Q: An arginine on a loop of the target, a polysaccharide deacetylase, stands out at this site, with a 64-residue minibinder lying against it. Here are the sequences.

Target: MTVDRRTVLRSTARLAALSAAGGLLAACGEDATPKASGPASFAARVQPSHLNTVGPAATGVPAAPTGTPTAAPTPSAPPAAPPLAANTPDEVVNGPRDRRQVALTFHGQGDPALATAILTTAEQHGARLTVMVVGSWLDQQPAMARRILDGGHELGNHTQNHLDISTMSPQQAHDEIAQCAERLQRLTGSIGRWFRPSAAQYANAMVREQAKAVGYQHCLSFDVDPRDYSDPGAEVVQRRLLKAVQGGSVVALHMGHKGTLDALPGILDGLKGMGLGAVTASQLCA

Starting binder: MRLRIDFSANDRRFREMSDDELLEYGLSVVYGDDPGNEEELARMSREELEELIREAIREFKEHN

Modelled complex:
């Protein structure tokens, strides 16, 4: 019995934080019910849970030009971000609470097709995102930096290699920040405004000092974490997020997860129903 | 309110925590904002709770 409860608790502990209204994971006995018949439906608005990845194929054609390879694209700097509010702290956990806005912030890593779909979904809802990119992800997907900016989203720095930066020497931490900043500068003409440490919610004093030395006056933390990276299901991600947000919230999300993509329309519709707009972190903190 | 988490805890740190401190830390790390989840964690043995916390810390660091 203990083994069974622990196994269920571990596999659904992330789910049970939501479904444990009874405080128990009867999922081992079930769970038939969890789907979500009603609200589930945002992801299954059309179809319950079947893996109907049939979604309409877009044009189905990779957009490679047919002509002679063209010169490398010239970087174009992003539009100037608004000045931050004068009282903005060095580490931003949330924006001002009187704003009717939130920042949905995404760690930029993983399958570029999922990332592109997340960007497209946000754009279709009139939302703007903040993408904290891993520098090695940009090495593999350099076109993604322009794609993000072309959608009106904001880029930020999430280290070069996505390692536990808090445990590094000052020089190692500096190099992680600076190398990702070099990619951002080269690909877009700007290092961006925001740095977020990998493997930590908050930048420790050494990491903040090194981020400032590279050119980041502000670190971007978050006050809402739906734990989408544990893949608890799109309905769980949506419900956790919408329960926790308030004006000024900064939400941590992850691009490499299909459940996050599937949750995003319901998240954006829910925010709109609460009178909250999804904007870049710079706009939230202006 | 439980998102201000110190993900650096380890076995030495766990031994320094009382049962109540470990429970509060576990609620923060596991993201238990449901009152029913609090009672479920509180019923765990200390060893079960420490292992759940270690798994949550590993998962957070891997993805964040």
């Amino acid at each position: 019995m203990t083994v069974d409860r622990r196994t269920v608790l571990r596999s659904t502990a992330r789910l049970a934080a939501l479904s444990a209204a009874g405080g128990l994971l009867a999922a081992c006995g079930e769970d038939a019910t969890p789907k979500a018949s009603g609200p589930a439906s945002f992801a299954a608005r059309v179809q319950p849970s079947h893996l109907n990845t049939v979604g309409p194929a877009a044009t189905g054609v990779p957009a490679a030009p047919t002509g002679t390879p063209t010169a490398a694209p010239t970087p174009s700097a992003p539009p100037a971000a608004p000045p931050l509010a004068a009282n903005t702290p060095d580490e931003v956990v949330n924006g001002p609470r009187d704003r009717r806005q939130v920042a949905l912030t995404f760690h930029g890593q993983g399958d570029p097709a999922l990332a592109t779909a997340i960007l497209t979904t946000a754009e279709q809802h009139g939302a703007r995102l903040t993408v904290m990119v891993v520098g090695s992800w940009l090495d593999q997907q350099p076109a993604m930096a322009r794609r993000i900016l072309d959608g009106g989203h904001e880029l930020g720095n999430h280290t070069q290699n996505h390692l536990d930066i808090s445990t590094m020497s000052p020089q190692q931490a500096h190099d992680e920040i600076a190398q990702c900043a070099e990619r951002l500068q080269r690909l877009t003409g700007s290092i961006g405004r925001w740095f977020r440490p990998s493997a930590a919610q908050y930048a420790n004093a050494m990491v903040r000092e090194q981020a400032k030395a590279v050119g980041y006056q502000h670190c971007l933390s978050f006050d809402v974490d739906p734990r989408d990276y544990s893949d608890p299901g799109a309905e769980v991600v949506q419900r956790r997020l919408l329960k926790a947000v308030q004006g000024g919230s900064v939400v941590a999300l992850h691009m490499g997860h299909k459940g996050t993509l599937d949750a995003l329309p319901g998240i954006l519709d829910g925010l709109k129903g609460m009178g909250l707009g999804a904007v870049t972190a710079s706009q939230l903190c202006a | 309110m439980r998102l201000r988490i110190d993900f650096s805890a380890n076995d030495r740190r766990f031994r320094e925590m009382s049962d109540d401190e470990l429970l509060e830390y576990g609620l923060s790390v596991v993201y238990g904002d449901d009152p029913g989840n609090e009672e479920e964690l509180a019923r765990m043995s200390r060893e079960e709770l420490e292992e759940l916390i270690r798994e949550a810390i590993r998962e957070f660091k891997e993805h964040n």

How does the binder sit?

A: Its second helix meets that arginine, the target's Arg227, while its C-terminal end reaches the target's His107, His158 and His254. All structures and effects here are a model's predictions, plausible but untested by experiment. Each step mutates the template, the best binder so far.

Q: The first step is Val30→Thr/Phe60→Trp. Val30 grazes the target's Arg227, and Phe60, in the fourth helix, rests on its Ala200, Gln201 and Phe222. What happens?

A: Predicted affinity increases, and this becomes the template. Trp60 adds the target's Ala199, Arg227 and Tyr229 and hydrogen-bonds to Asp225. As the binder shifts, its Ser28 backbone bonds to Arg227. Thr30 still only grazes, so the larger ring and its NH probably explain the gain, though neither mutation is isolated.

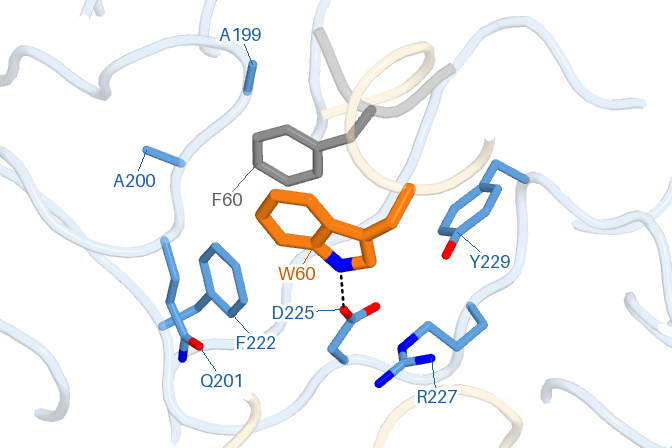
Phe60→Trp near the target's Asp225, Arg227 and Tyr229, with the old side chain gray, the new orange and target residues blue. Here and below, any dashes link polar atoms that lie close in one sampled model; the text goes by what most predictions agree on, which may be fewer bonds.

Q: What about Trp60→Val/Asn64→Ser? Besides Trp60's contacts, this involves Asn64, which touches the target's His107 and hydrogen-bonds to His158, Ala199 and His254.

A: Predicted affinity decreases, and the binder sits differently. Val60 keeps only Arg227, and Ser64 trades those histidines for the target's His162 and Ala200. Both side chains are probably too short.

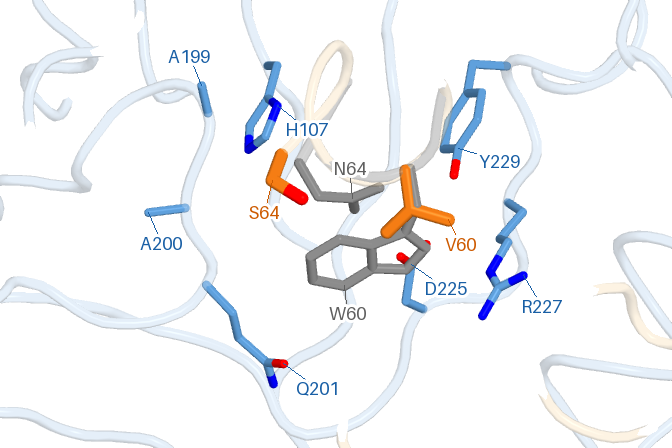
Trp60→Val/Asn64→Ser near the target's His107, Ala199 and Asp225, with the old binder overlaid on the new pose.

Q: And Asn10→Asp/Pro35→His, both in loops? Asn10 has no stable contact, and Pro35 brushes the target's Arg239.

A: The pair decreases predicted affinity. Asp10 stays unengaged and His35 brushes the target's Arg240. The contacts explain little, though losing proline may loosen the loop.

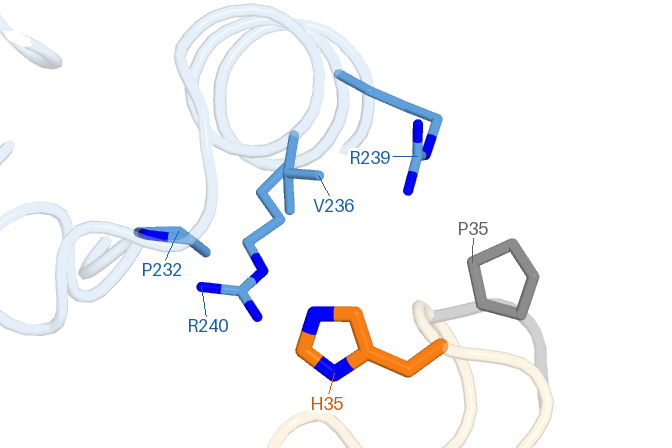
Pro35→His near the target's Arg239 and Arg240.

Q: In Arg4→Lys/Glu40→Gln, Arg4 starts against the target's Tyr202, and Glu40 holds nothing steadily. What follows?

A: Predicted affinity hardly changes, so the template stays. Lys4 leaves Tyr202 and the binder's Trp60 leaves Arg227, while Gln40 meets the target's Leu15. These changes may cancel, or each matter little.

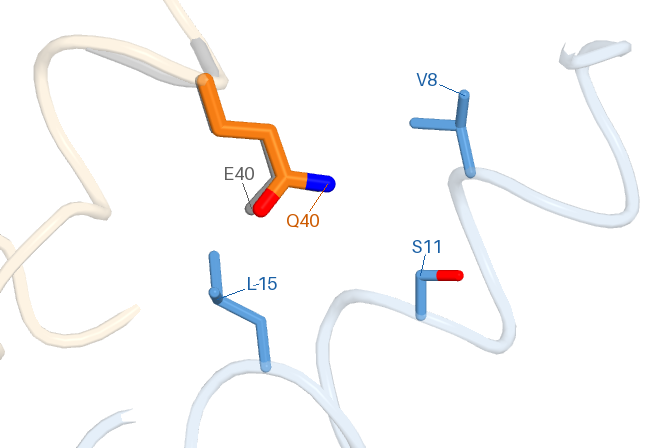
Glu40→Gln near the target's Ser11 and Leu15, with the old binder overlaid.

Q: Take Asp34→Glu/Asn64→Phe. Asp34 forms salt bridges with the target's Arg239 and Arg240, and Asn64 sits among its histidines.

A: There is a decrease in predicted affinity. Glu34 keeps the bridges. Phe64 spreads onto the target's Phe222, Asp225 and Tyr229 but cannot make asparagine's hydrogen bond to His254, and the binder's Trp60 leaves Arg227. That polar bond may outweigh extra packing, though Glu34 could contribute.

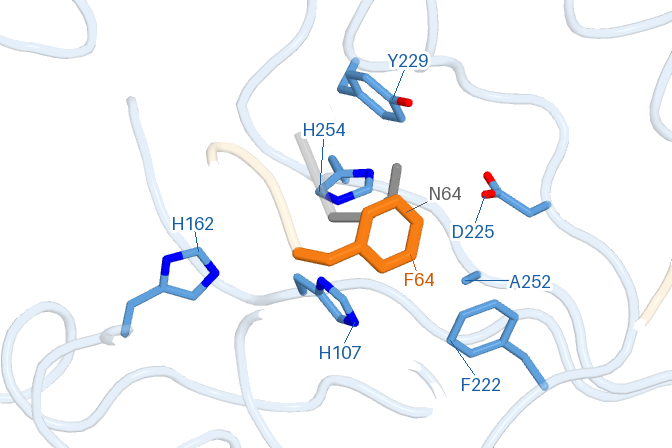
Asn64→Phe among the target's His107, Phe222, Tyr229 and His254.

Q: How about Glu51→Pro/Glu55→Asn, in the fourth helix? Neither glutamate has a lasting target contact in the template.

A: Predicted affinity stays about level, and the template is kept. Neither replacement engages the target, which may explain the tolerance, although proline usually strains a helix.

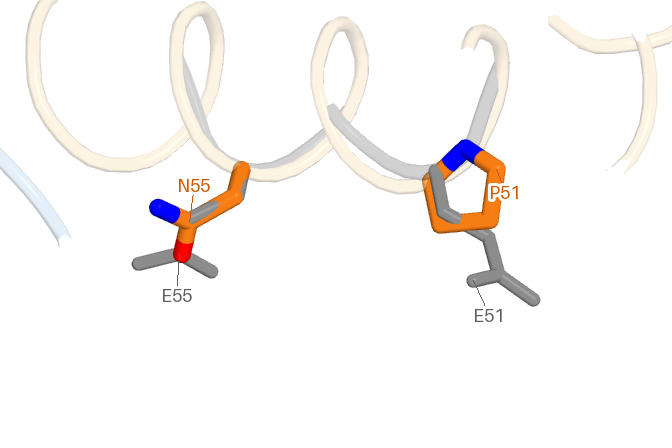
Glu51→Pro/Glu55→Asn with the old binder overlaid and no target residue near enough to draw.

Q: What does Phe7→Trp/Tyr31→Lys do? Phe7, in a loop, lacks a steady partner, while Tyr31 lies against the target's Pro226, Arg227 and Arg240.

A: It increases predicted affinity and gives the new template. Trp7 hydrogen-bonds to the target's Gln201 and leans on Arg227, which the binder's Trp60 releases. Lys31 only skims Arg240, and the binder's Asp33 gains a salt bridge to the target's Lys243. Tryptophan's NH plausibly supplies an anchor phenylalanine cannot, but Lys31 may also help reposition the binder.

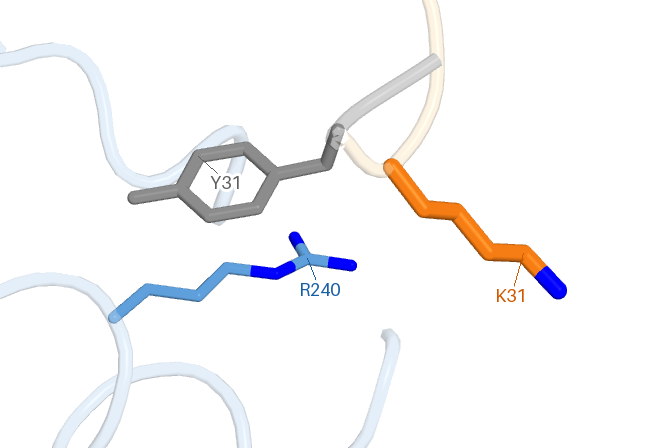
Tyr31→Lys near the target's Arg240, with the old binder overlaid.

Q: Consider Arg4→Met/Ser28→Pro. Arg4 rests on the target's Tyr202, and Ser28's backbone bonds to its Arg227.

A: Predicted affinity decreases. Met4 scarcely reaches Tyr202, and Pro28 loses the bond. Since Tyr202 contact was lost earlier at little apparent cost, proline distorting the second helix seems the likelier cause.

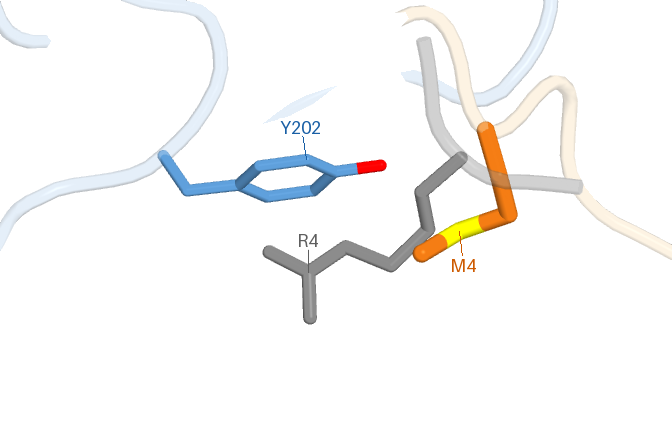
Arg4→Met near the target's Tyr202, with the old binder overlaid.

Q: And Trp7→Tyr/Lys61→Asn? Trp7 holds the target's Gln201 and Arg227; Lys61 forms a salt bridge with its Asp164 and touches Ala199.

A: Predicted affinity decreases sharply. Tyr7, like the original phenylalanine, finds no steady partner, and Asn61 only brushes the target's His162 and Ala199. Asparagine lacks lysine's reach and charge, but either loss could dominate.

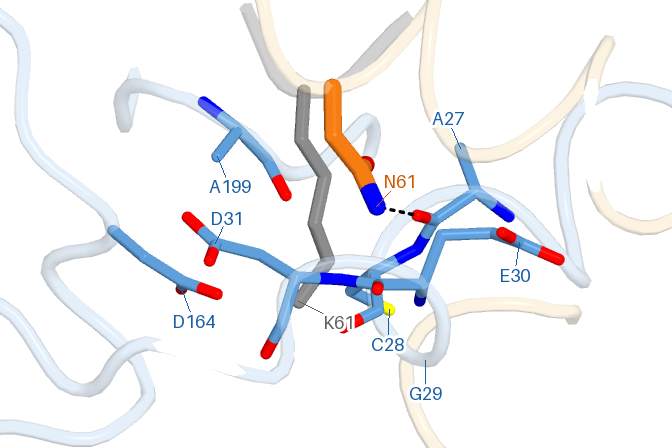
Lys61→Asn near the target's Asp164 and Ala199.

Q: What of Lys31→Glu/His63→Asn? Lys31 skims the target's Arg240, while His63 rests on its Tyr229 and bonds through the backbone to His254.

A: The decrease in predicted affinity is large. Asn63 keeps those contacts, and Glu31 forms no salt bridge despite the nearby arginines. The binder shifts: Trp7 loses its bond to Gln201, Thr30 loses a backbone bond to Arg227, and Asp33 swaps Lys243 for Arg239. These indirect losses probably account for the drop.

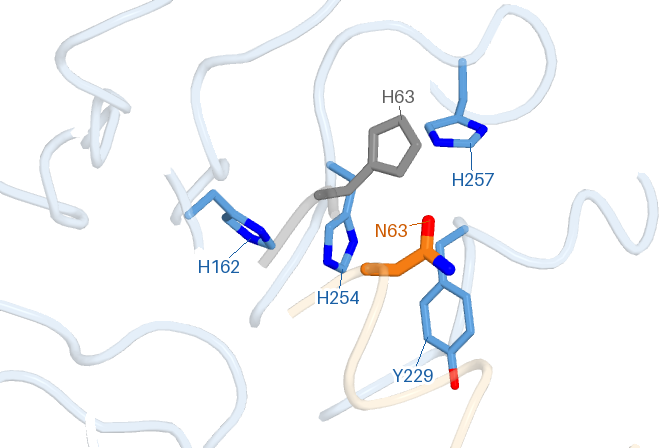
His63→Asn near the target's Tyr229 and His254.

Q: With Asp34→Asn/Gly36→Asp, the old Asp34 bridges the target's Arg239 and Arg240, and Gly36 has no stable contact. How does that fare?

A: Predicted affinity decreases steeply. Neither new residue engages the target, and the binder's Trp7 and Thr30 lose their hydrogen bonds. Neutral asparagine cannot form salt bridges, which likely unmoors the loop.

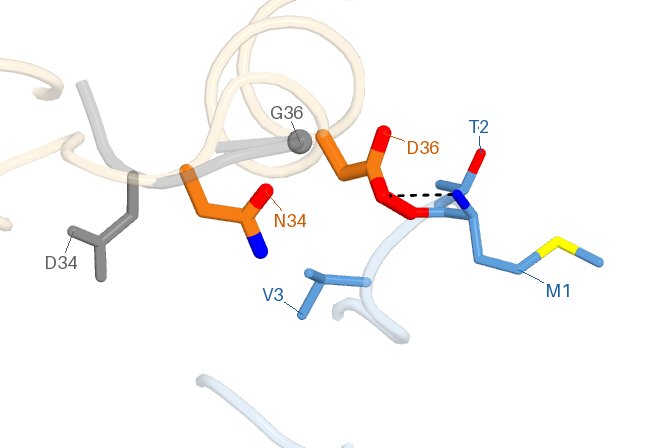
Asp34→Asn/Gly36→Asp near the target's Met1, Thr2 and Val3, with the old binder overlaid.

Q: What about Pro35→Ala/Glu62→Phe? The old residues lightly touch the target's Arg239 and His162, respectively.

A: This greatly decreases predicted affinity. Ala35 grazes the target's Arg10, and Phe62 still grazes His162. The binder's Trp60 and Lys61 gain contacts, but its Arg4 and Trp7 lose theirs. A loop less rigid without proline might allow that shift.

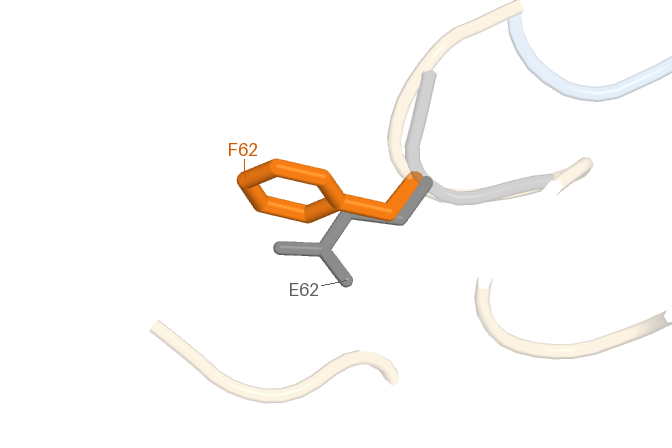
Glu62→Phe with the old binder overlaid and no target residue near enough to draw.

Q: And Asp34→Asn/Ala42→Gly? Asp34 pairs with the target's arginines, and Ala42, in the third helix, touches its Val8.

A: A large decrease in predicted affinity results. Both positions lose contact, and the binder's Trp7 loses its bond to Gln201. Its Asp33 moves from Lys243 to Arg240, and its Arg2 nears the target's like-charged Arg97. Both Asn34 variants fare poorly, implicating the lost charge, although glycine may also weaken the helix.

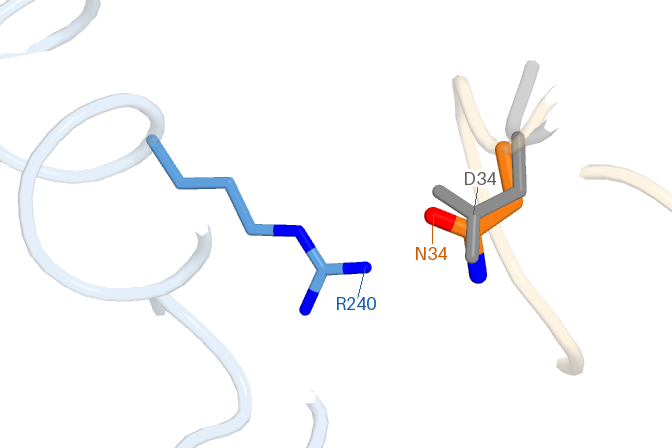
Asp34→Asn near the target's Arg240, with the old binder overlaid.

Q: How does Met1→Ser/Glu59→Asp compare? Met1 brushes the target's Gln246, and Glu59 lies along its Tyr229 and Ser230.

A: Predicted affinity decreases. Ser1 has no steady contact, and Asp59 keeps only Tyr229. Aspartate preserves the charge, so its shorter reach may be the cost.

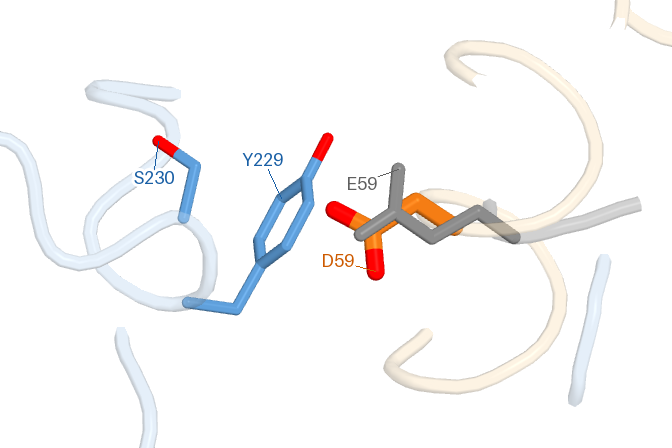
Glu59→Asp near the target's Tyr229 and Ser230.

Q: What happens with Met1→Tyr/Pro35→Val, where the old residues just graze the target's Gln246 and Arg239?

A: Predicted affinity decreases substantially. Val35 is unengaged, while Tyr1 settles against the target's Asp225, Arg227 and Arg240, with new hydrogen bonds. However, the binder's Trp7, Thr30 and Asp33 lose their bonds to Gln201, Arg227 and Lys243. Tyrosine may displace better contacts, or losing proline may again unsettle the loop.

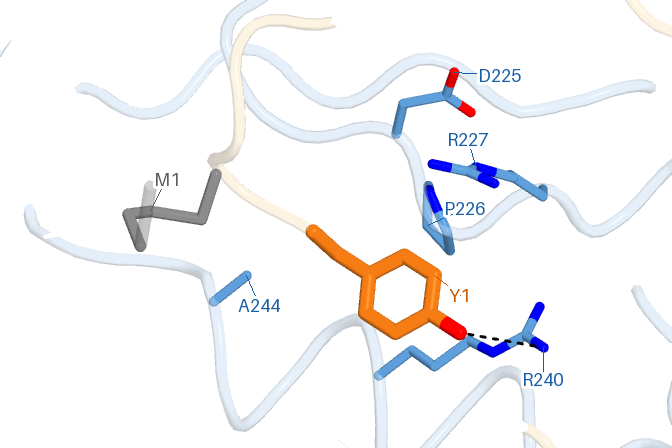
Met1→Tyr near the target's Asp225, Arg227 and Arg240, with the old binder overlaid.

Q: Which design is best overall?

A: The template carrying Phe7→Trp/Val30→Thr/Tyr31→Lys/Phe60→Trp. Its predicted affinity is far above the starting binder's, and its interface is modelled with confidence.

Final binder: MRLRIDWSANDRRFREMSDDELLEYGLSVTKGDDPGNEEELARMSREELEELIREAIREWKEHN

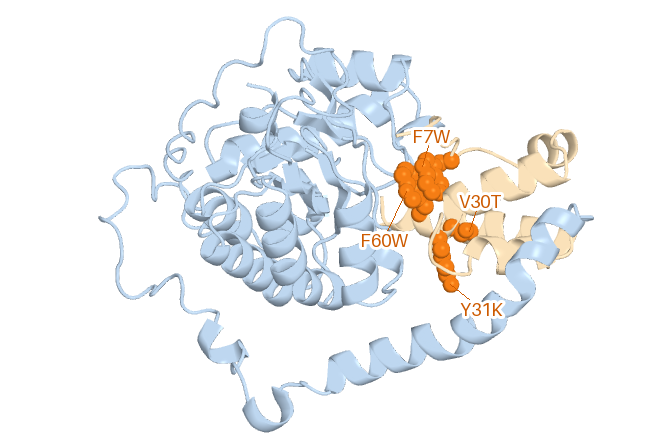
The final complex, with the target pale blue, the binder pale orange and side chains changed from the start as orange spheres.

Q: What does this target want from a binder?

A: The predictions favor tryptophans at binder positions 7 and 60, combining broad packing with hydrogen bonds to the target's Gln201 and Asp225. They favor acidic residues at 33 and 34 facing its Lys243, Arg239 and Arg240, and a second helix whose backbone at 28 to 30 bonds to Arg227. Near the binder's C-terminus, they favor Glu59 along the target's Tyr229 and Ser230, Lys61 opposite Asp164, and a polar Asn64 reaching His254.

Because mutations come in pairs, individual roles remain inferences. Still, the predictions argue against neutralizing Asp34, replacing Pro35, putting proline at 28, or shrinking either tryptophan. Above all, they disfavor new contacts that displace existing ones: every large decrease in predicted affinity coincides with losing the bond between the binder's Trp7 and the target's Gln201.